# Mutational analysis of a minibinder against oligo-1,6-glucosidase

The target was oligo-1,6-glucosidase from Bacilli, and the sequence used may represent a single domain. The site combined a largely hydrophobic surface of strands and helices with loops bearing aromatic side chains.

Target sequence: MPTDQNQVNVEKELASGKIFDYYQKLIKLRKNEKLISDGHIKMFLKDHPQVFAYERFLDNSDKKVLVFTNFYGKECQAKLPKEYVNKNYQVLISNYEHNSNQFKQEIILKPYEVLAVVI

Starting binder, 65 residues in three helices: MDDYEKLLIALRIALALMGKELDEEEFLRQVEKNADDLEEAVERVWRRMYRALERSERRREEEEQ

Co-folded model of the target and the binder:
Amino acid sequence: MPTDQNQVNVEKELASGKIFDYYQKLIKLRKNEKLISDGHIKMFLKDHPQVFAYERFLDNSDKKVLVFTNFYGKECQAKLPKEYVNKNYQVLISNYEHNSNQFKQEIILKPYEVLAVVI
Amino acid sequence: MDDYEKLLIALRIALALMGKELDEEEFLRQVEKNADDLEEAVERVWRRMYRALERSERRREEEEQ
């Protein structure tokens, strides 16, 4: 086993490769997910000072993708539109770990968090 | 990971999932140009994203009529 430097090298490789992993996932999503490649787009939470949010949908499907983005370095909270409250969701991609799978009345977004879900 | 890198990851994910309606390279270029002032970079990108989405919504509504 190499010295303590080996542990530092592994962490550096993981950090430098993390952006590439997101890029690879996004390329596949844009090519293979019809909601992303062909779907319509609608904004919501337009009055929120920190959150940029939109929905992807198709005319003939109940499946939707919701994307929430906090572009700022301060945690924020947003009240969800009533049509999303209590819906179950599956995390599609995020730059943070998520343990929940059901919307409440509000969503909390960490600094620079992006959360994309399927409902 | 520093704030600039976190912002770039968030932008890449948000822009990529918007689909064909946006020029992703232009939005990312705005962030790079303003790396020393992240709040200004965010505001410029955010305004452009909103306007692009509003144009897309108007076109869809017009085509349906």
């Amino acid at each position: 086993m190499p010295t303590d430097q080996n542990q530092v090298n592994v962490e550096k490789e993981l950090a430098s490769g993390k952006i590439f992993d997101y890029y690879q996932k996004l390329i596949k999503l844009r090519k293979n997910e019809k909601l992303i490649s062909d779907g319509h787009i609608k904004m919501f939470l337009k009055d929120h000072p920190q959150v940029f949010a939109y929905e992807r949908f198709l005319d003939n499907s109940d499946k939707k993708v919701l994307v929430f983005t906090n572009f700022y370095g301060k945690e924020c909270q947003a009240k969800l539109p009533k049509e999303y409250v209590n819906k179950n969701y599956q995390v599609l991609i995020s730059n943070y770990e998520h343990n929940s799978n059901q919307f409440k009345q509000e969503i909390i977004l960490k600094p620079y968090e992006v959360l994309a879900v399927v409902i | 990971m520093d704030d600039y890198e976190k912002l770039l990851i968030a932008l890449r994910i948000a822009l990529a999932l918007m689909g064909k309606e946006l020029d992703e390279e232009e939005f990312l270029r705005q962030v790079e140009k303003n790396a020393d002032d992240l709040e200004e970079a965010v505001e410029r990108v955010w305004r452009r994203m909103y306007r692009a989405l509003e144009r897309s919504e108007r076109r869809r509504e017009e085509e349906e009529q």

All structures were computer-generated, and effects on binding were predicted from those models rather than measured.

Initially, binder helix 1 ran from target Tyr112 past target Val114 and Leu26 to target Tyr54 and Arg56. Helix 3 covered target Phe71, Tyr72, Phe52 and Met43. Each variant was made from the running best, at first the starting binder, and compared with it. Residues belong to the binder unless assigned to the target.

(1) E39V with V42Y was assessed, and the binder was predicted to underperform the running best. In helix 3, Val42 had rested against target Phe71 and Tyr72, whereas tyrosine found no stable partner, and Met49 also lost target Phe71. Position 39 made no lasting contact in either form. The ring may have been too large for the space at 42.

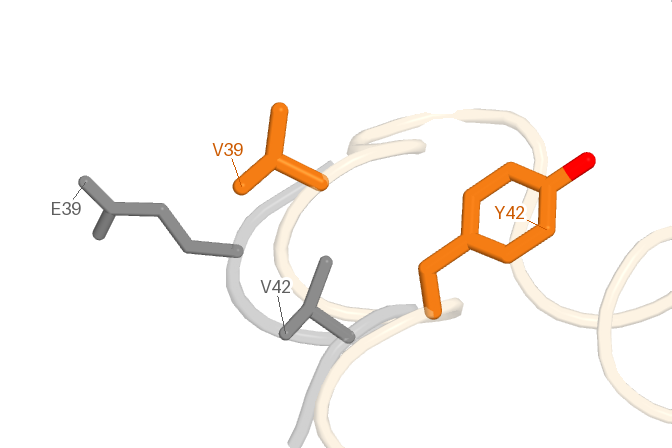
V42Y and E39V, with the old binder overlaid on the new pose, old side chains gray and new ones orange; target residues, blue elsewhere, are too distant to be drawn. Only one of the repeated predictions is pictured each time, with dashes for its possible hydrogen bonds; the text goes by what most predictions agree on, which may be fewer bonds.

(2) Here G19Y with E43Y lowered predicted binding. Gly19, in the loop after helix 1, had grazed target Arg30, Ile36 and Arg56, while Tyr19 engaged nothing consistently. Tyr43 reached target Pro49, Phe52 and Tyr72 and hydrogen-bonded to the target His48 backbone, but Met18 lost target Phe52. Losing the flexible glycine possibly outweighed the added contacts.

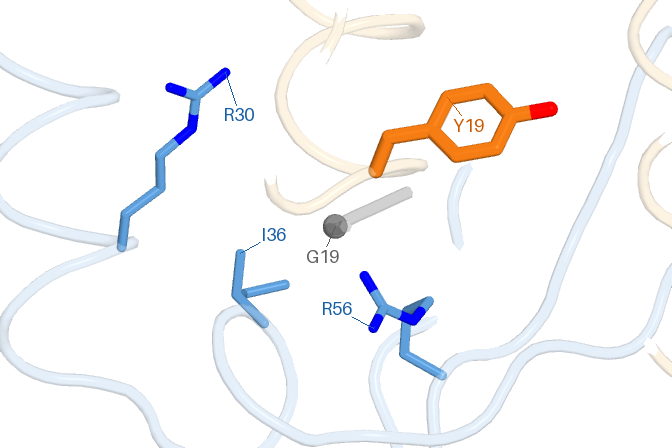
G19Y beside target Arg30, Ile36 and Arg56.

(3) In the L7F, V42G mutant, computed target binding was enhanced. Phe7 in helix 1 kept the leucine's contact with target Tyr112 and added target Phe71. Gly42 gave up most of the valine's packing, but Leu38, Glu43 and Val45 now engaged target Tyr112, Tyr72 and Phe71, respectively. A larger ring on one helix and less bulk on the other plausibly fitted this aromatic cluster better. Both mutations were carried forward.

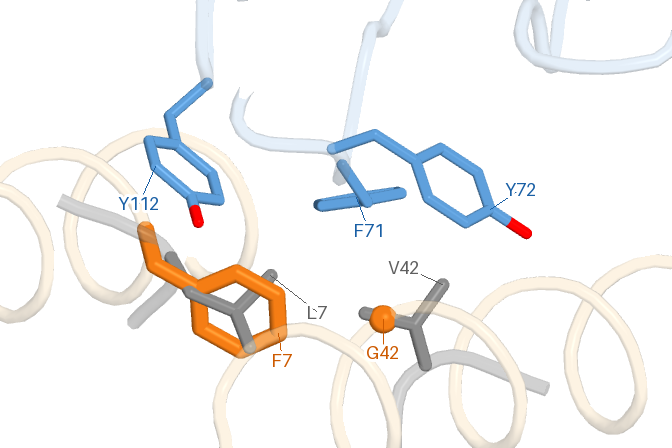
L7F and V42G with target Phe71, Tyr72 and Tyr112.

(4) Predicted affinity for the I13H, G19V variant went down sharply. Ile13 of helix 1 had sat among target Tyr22, Leu26, Ile93 and Val114. Histidine left target Leu26 and Ile93 and hydrogen-bonded to target Tyr22 and the target backbone, while Val19 touched target Ile41. The salt bridge from Glu24 to target Arg30 also disappeared. Burying a polar ring in a hydrophobic pocket was a likely cost, although the loop mutation may have contributed.

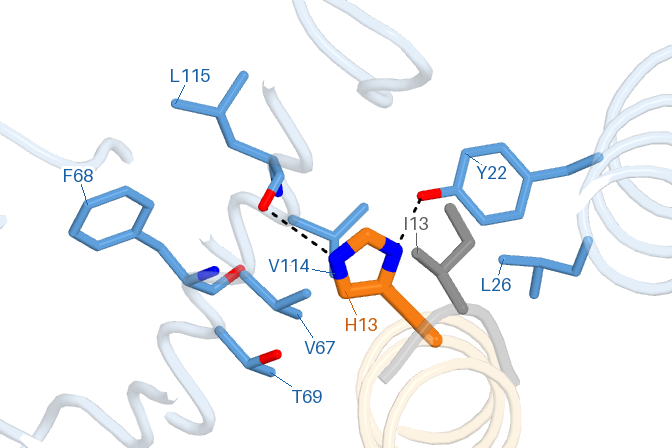
I13H among target Tyr22, Leu26, Val67, Phe68, Val114 and Leu115.

(5) As for I13V with M18F, the binder was predicted to bind about as well as before, and the running best stood. Val13 lost target Tyr22 but held the rest of the pocket. Phe18, at the end of helix 1, kept target Ile41 and Tyr54, lost target Phe52 and added a backbone hydrogen bond to target Arg56. Both positions stayed hydrophobic, which may explain the tolerance.

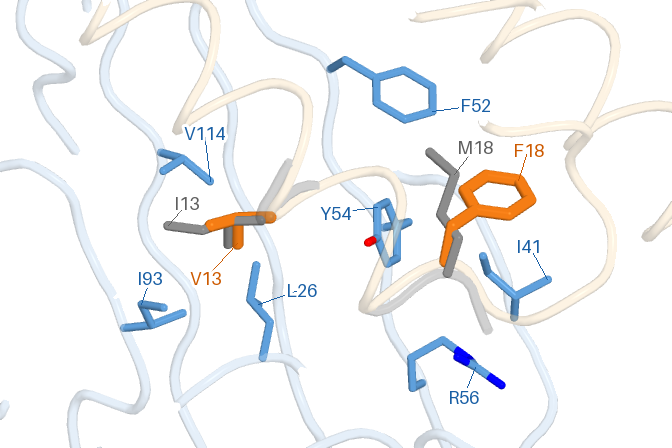
I13V and M18F with target Leu26, Ile41, Phe52, Tyr54, Arg56, Ile93 and Val114.

(6) Swapping in A10G and G42D was expected to leave a much weaker binder. Ala10 had fitted against target Phe71 and Val114, which glycine scarcely reached. Asp42 contacted target Tyr72 and hydrogen-bonded to the target Gly73 backbone, but the binder shifted, and Glu24, Glu43 and Val45 lost contacts. Removing a packed methyl group from helix 1, placing a charge against the aromatic loop, or both could have been responsible.

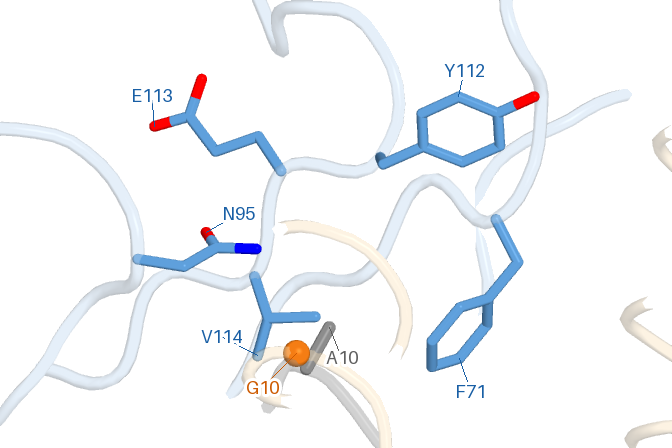
A10G near target Phe71, Asn95 and Val114.

(7) L38V with L53I was assessed, and the modelled binder underperformed the running best. Val38 still met target Tyr112, and Ile53 kept target Ile41, Met43, Phe52 and Tyr54 while adding target Lys42. Elsewhere, gains and losses were mixed, so the contacts offered no clear explanation. Both new residues are β-branched and may have suited helix 3 less well than leucine.

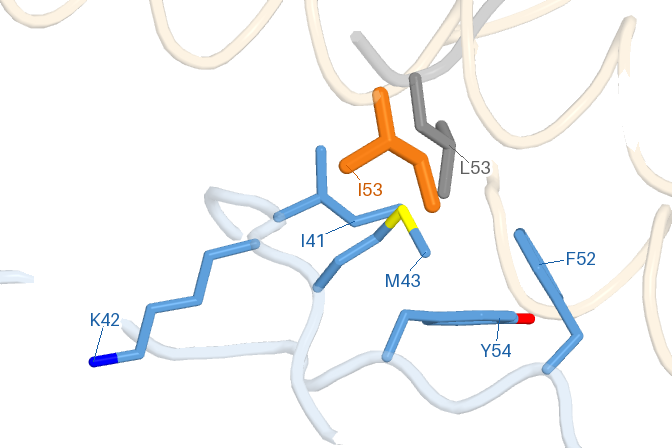
L53I against target Ile41, Lys42, Met43, Phe52 and Tyr54.

(8) Here R12M with L38F lowered computed binding. Arg12 in helix 1 had only brushed target Tyr23 and Leu26, whereas methionine lay against both and against target Ile19. Phe38 remained on target Tyr112. The added hydrophobic contact may have been offset elsewhere, since Glu43 lost its hydrogen bond to target Tyr72 and Tyr50 left target Lys46.

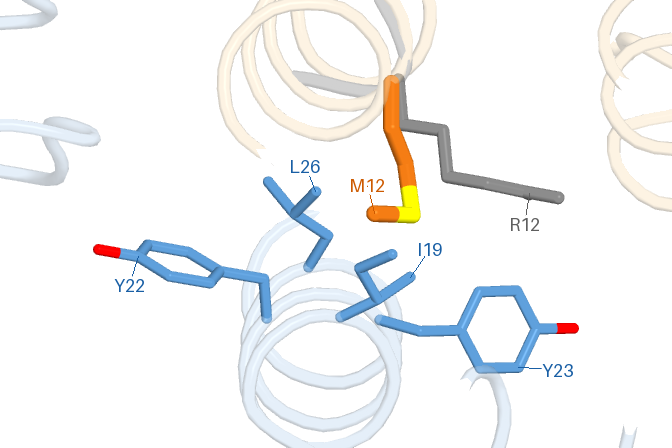
R12M with target Ile19, Tyr22, Tyr23 and Leu26.

(9) In the R12L, E43R mutant, predicted target binding was diminished. Leu12 settled against target Tyr22, Tyr23 and Leu26, while Arg43 touched target Tyr72 without the glutamate's hydrogen bond. As in variant 8, a hydrophobic residue at 12 coincided with loss of that bond, so the two possible causes could not be separated.

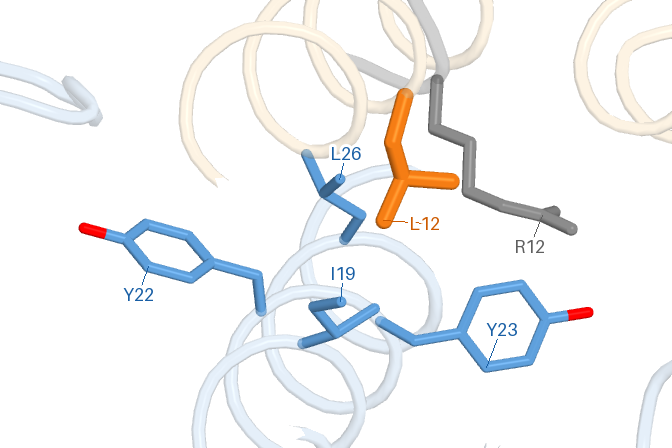
R12L with target Ile19, Tyr22, Tyr23 and Leu26.

(10) Predicted affinity for the L17Y, E24K, R60I variant stayed about the same, and it was not adopted. Tyr17 in helix 1 retained the leucine's contacts and extended to target Leu29, Val65, Leu92 and Ala116. Lys24 in helix 2 forfeited the salt bridge to target Arg30, and Ile60 lost target His40, Phe57 and Asp59. Broader packing at 17 may have balanced these losses.

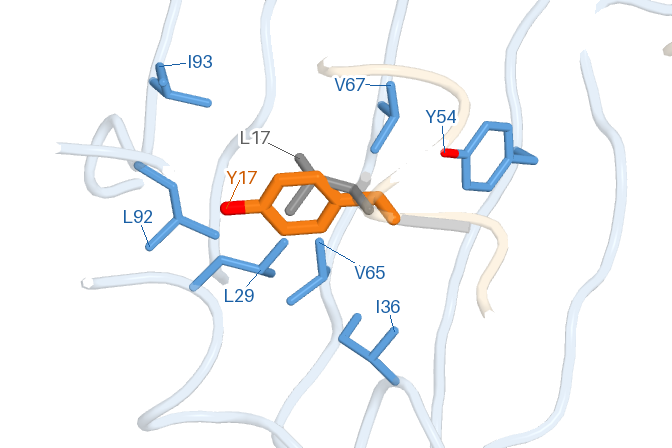
L17Y among target Leu29, Ile36, Tyr54, Val65, Val67 and Leu92.

(11) As for A35R with R60Y, the binder ended up with better predicted binding. Near the end of helix 3, Tyr60 stayed against target His40 and Phe57 and replaced the arginine's salt bridge to target Asp59 with a hydrogen bond. Tyrosine plausibly suited a patch of two rings and a carboxylate. Loop position 35 had no persistent contact before or after, although its new charge could have contributed. Both mutations were retained.

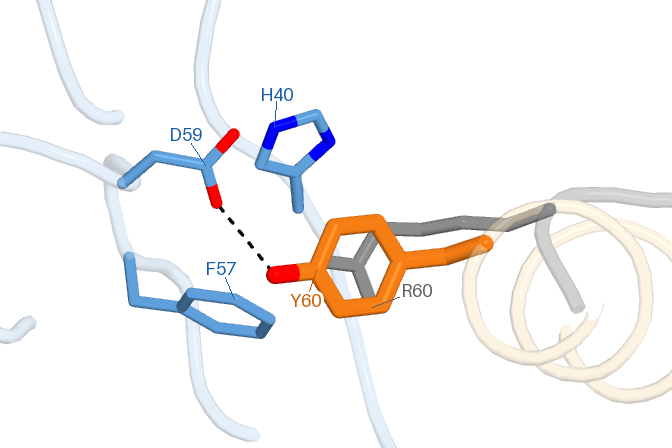
R60Y with target His40, Phe57 and Asp59.

(12) Swapping in F7Y and M18V was predicted to give a weaker binder. Tyr7 contacted target Phe71 and Tyr112 as phenylalanine had, with no new hydrogen bond to the target. Val18 lost target Phe52 but gained a backbone bond to target Arg56, and Ala10 lost target Phe71. The same exchange at 18 had been tolerated in variant 5, so an unpaired hydroxyl at 7 or valine's poorer helix propensity may have mattered more.

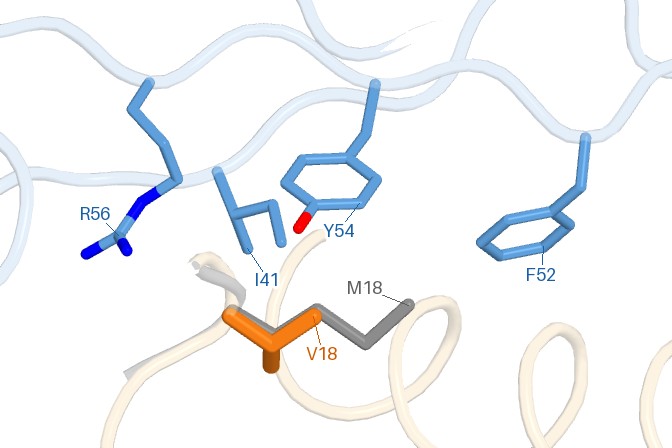
M18V with target Ile41, Phe52, Tyr54 and Arg56.

(13) W46H with L53A was assessed, and the binder was predicted to outperform the running best. Trp46 in helix 3 had by now contacted only target Phe52; histidine also reached target Gln50 and hydrogen-bonded to target Tyr72, which Glu43 released. Ala53 kept target Met43 and Phe52 but lost target Ile41 and Tyr54. Helix 1 gained contacts with target Phe71, Ser94 and Asn95, suggesting that smaller side chains let the binder seat more closely. This variant became the running best.

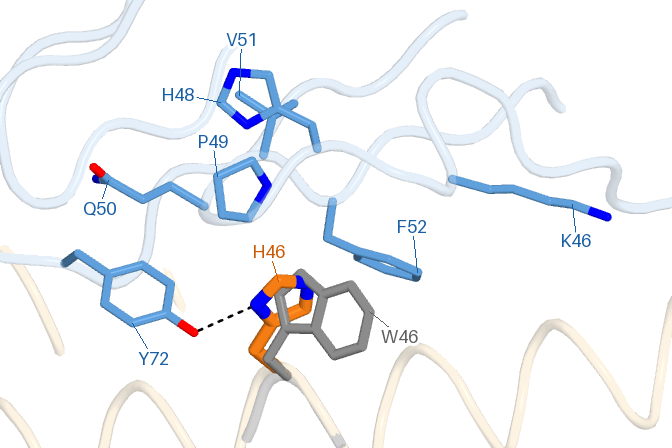
W46H near target Gln50, Phe52 and Tyr72.

(14) Here A14N, M18A and Y50K together raised predicted binding. Ala14 in helix 1 had touched target Phe71 and bonded to target Tyr54 through its backbone; Asn14 lay against target Phe52 and hydrogen-bonded to target Tyr54 and Thr69. Ala18 retained only target Tyr54. Lys50 preserved the tyrosine's packing with target Met43 and Phe52 and bonded to the target Lys46 backbone. The new hydrogen bonds, perhaps accommodated by the smaller residue at 18, may have outweighed losses that included the Glu24 salt bridge. All three mutations were carried forward.

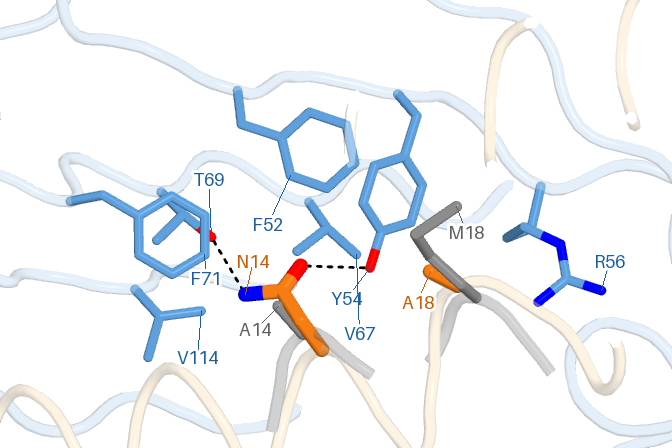
A14N and M18A with target Phe52, Tyr54, Arg56, Thr69 and Phe71.

(15) In the E39D, E64R mutant, computed target binding was preserved, and the running best was unchanged. Asp39, like glutamate, only skimmed the surface near target Tyr112. Arg64 removed a negative charge from beside target Asp59 but formed no stable contact. Both helix 3 positions appeared peripheral.

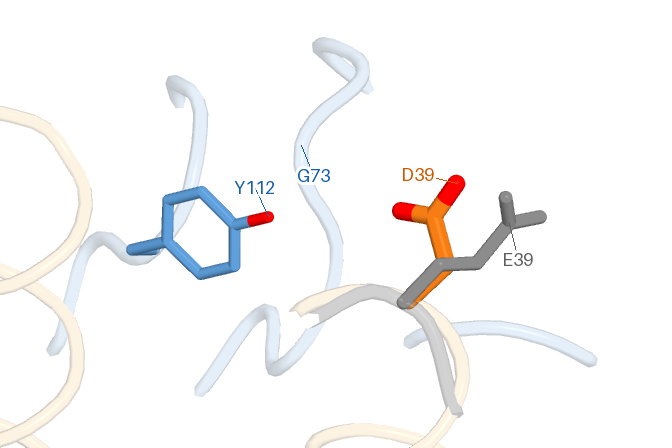
E39D near target Gly73 and Tyr112.

(16) Predicted affinity for the A16M, G19Q variant stayed level, and neither mutation was kept. Ala16 in helix 1 had touched target Leu26, and methionine also reached target Tyr23, Ile27 and Arg30. Gln19, like glycine, made only glancing contact. The contacts did not explain why the extra packing brought no gain.

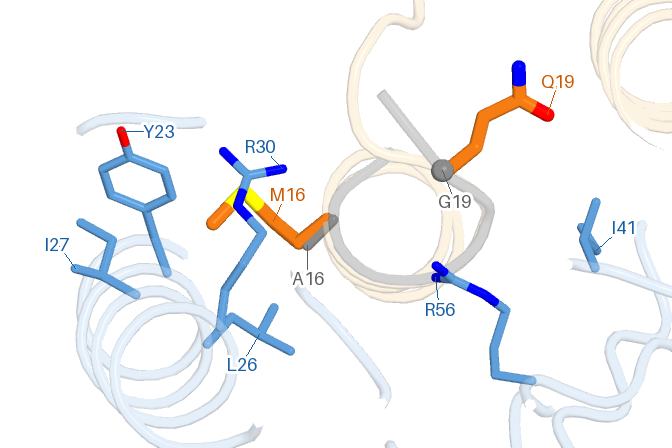
A16M and G19Q with target Tyr23, Leu26, Ile27, Arg30, Ile41 and Arg56.

(17) As for Y4L, A18T and E54L, the modelled binder bound about as well as before and was not adopted. Leu4 traded the tyrosine's hydrogen bond with target Glu13 for contact with target Leu14. Thr18 added hydrogen bonds to target Tyr54 and Arg56, and Leu54 kept target Met43 while reaching target Lys46. Lost packing at Arg12, Glu32 and Tyr60 may have cancelled these gains.

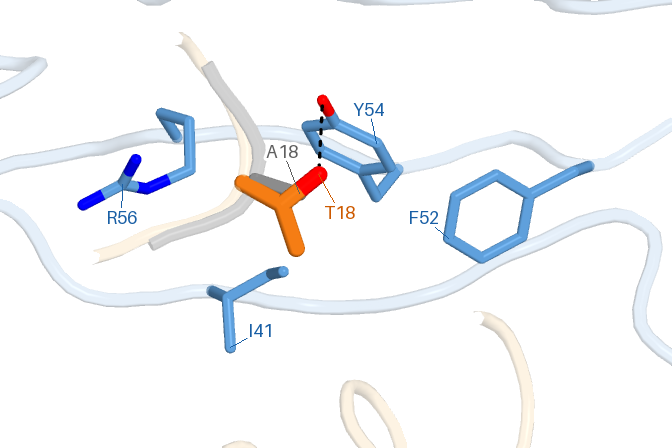
A18T with target Ile41, Phe52, Tyr54 and Arg56.

(18) Swapping in I13V, E39D and E43D was expected to leave an equally good binder, so the running best stood. Val13 matched the isoleucine's contacts with target Leu26, Ile93 and Val114, again suggesting that either aliphatic residue sufficed. Asp39 remained marginal. Asp43 hydrogen-bonded to target Tyr72, which Glu43 had hardly touched, without evident net benefit.

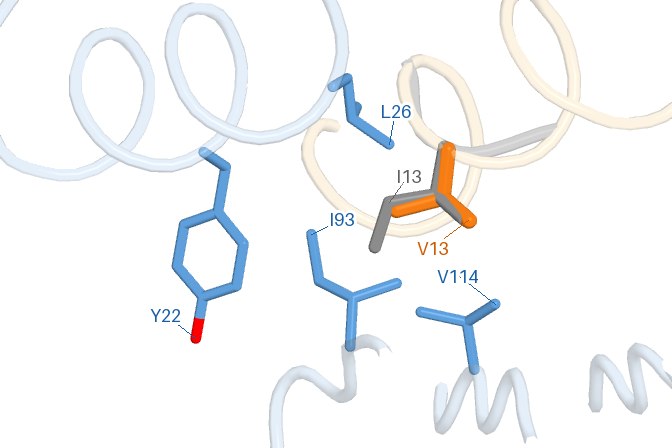
I13V among target Tyr22, Leu26, Ile93 and Val114.

(19) Y4F, A16M and M49F were assessed, and the binder was predicted to perform like the running best, which was retained. Phe4, lacking the hydroxyl, lost target Glu13. Met16 extended from target Leu26 to target Ile27 and Arg30, and Phe49 occupied the methionine's place against target Phe52 and Phe71. As in variant 16, added contact at 16 came with no overall gain.

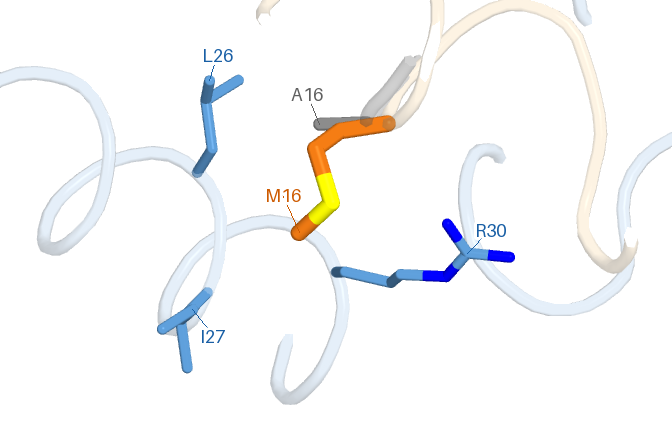
A16M with target Leu26, Ile27 and Arg30.

The best design overall was variant 14, which was predicted to bind far better than the starting binder and had a confidently modelled interface. It carried L7F, A14N, M18A, A35R, V42G, W46H, Y50K, L53A and R60Y. In its model, Arg35 formed a salt bridge with target Glu13, and helix 2 touched target Asn6, Val10 and Glu11.

Final sequence: MDDYEKFLIALRINLALAGKELDEEEFLRQVEKNRDDLEEAGERVHRRMKRAAERSERRYEEEEQ

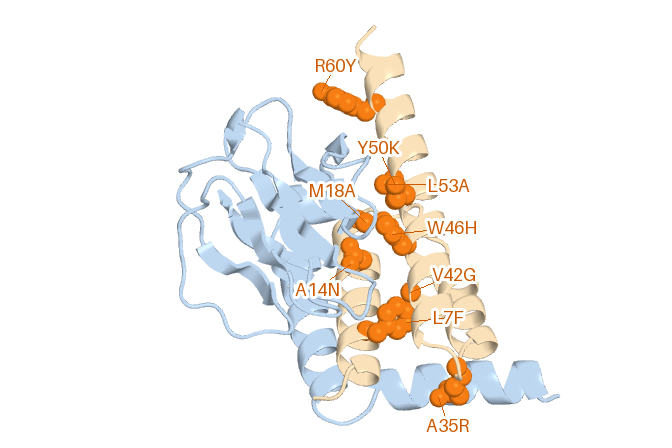
The final complex, with the target pale blue, the binder pale orange and side chains that differ from the start as orange spheres.

Because mutations were made in groups, preferences at single positions remained inferences. On helix 1, the predictions favored phenylalanine at 7 against target Phe71 and Tyr112, alanine at 10 against target Val114, isoleucine or valine at 13 in the pocket of target Leu26, Ile93 and Val114, and a large, mostly hydrophobic residue at 17. They also favored asparagine at 14, bonding to target Tyr54 and Thr69, together with a small residue at 18.

On helix 3, they favored little bulk at 42 and 53, a hydrophobic residue at 49, and side chains that both packed and hydrogen-bonded: His46 at target Tyr72, Lys50 at target Met43, Lys46 and Phe52, and Tyr60 at target His40, Phe57 and Asp59. They most strongly disfavored the variants carrying histidine at 13, or glycine at 10 with aspartate at 42. Variants with tyrosine at 7 or 42, a hydrophobic replacement for Arg12, or a substitute for Leu38 were also predicted to bind worse, and added contact alone was an unreliable guide to improvement.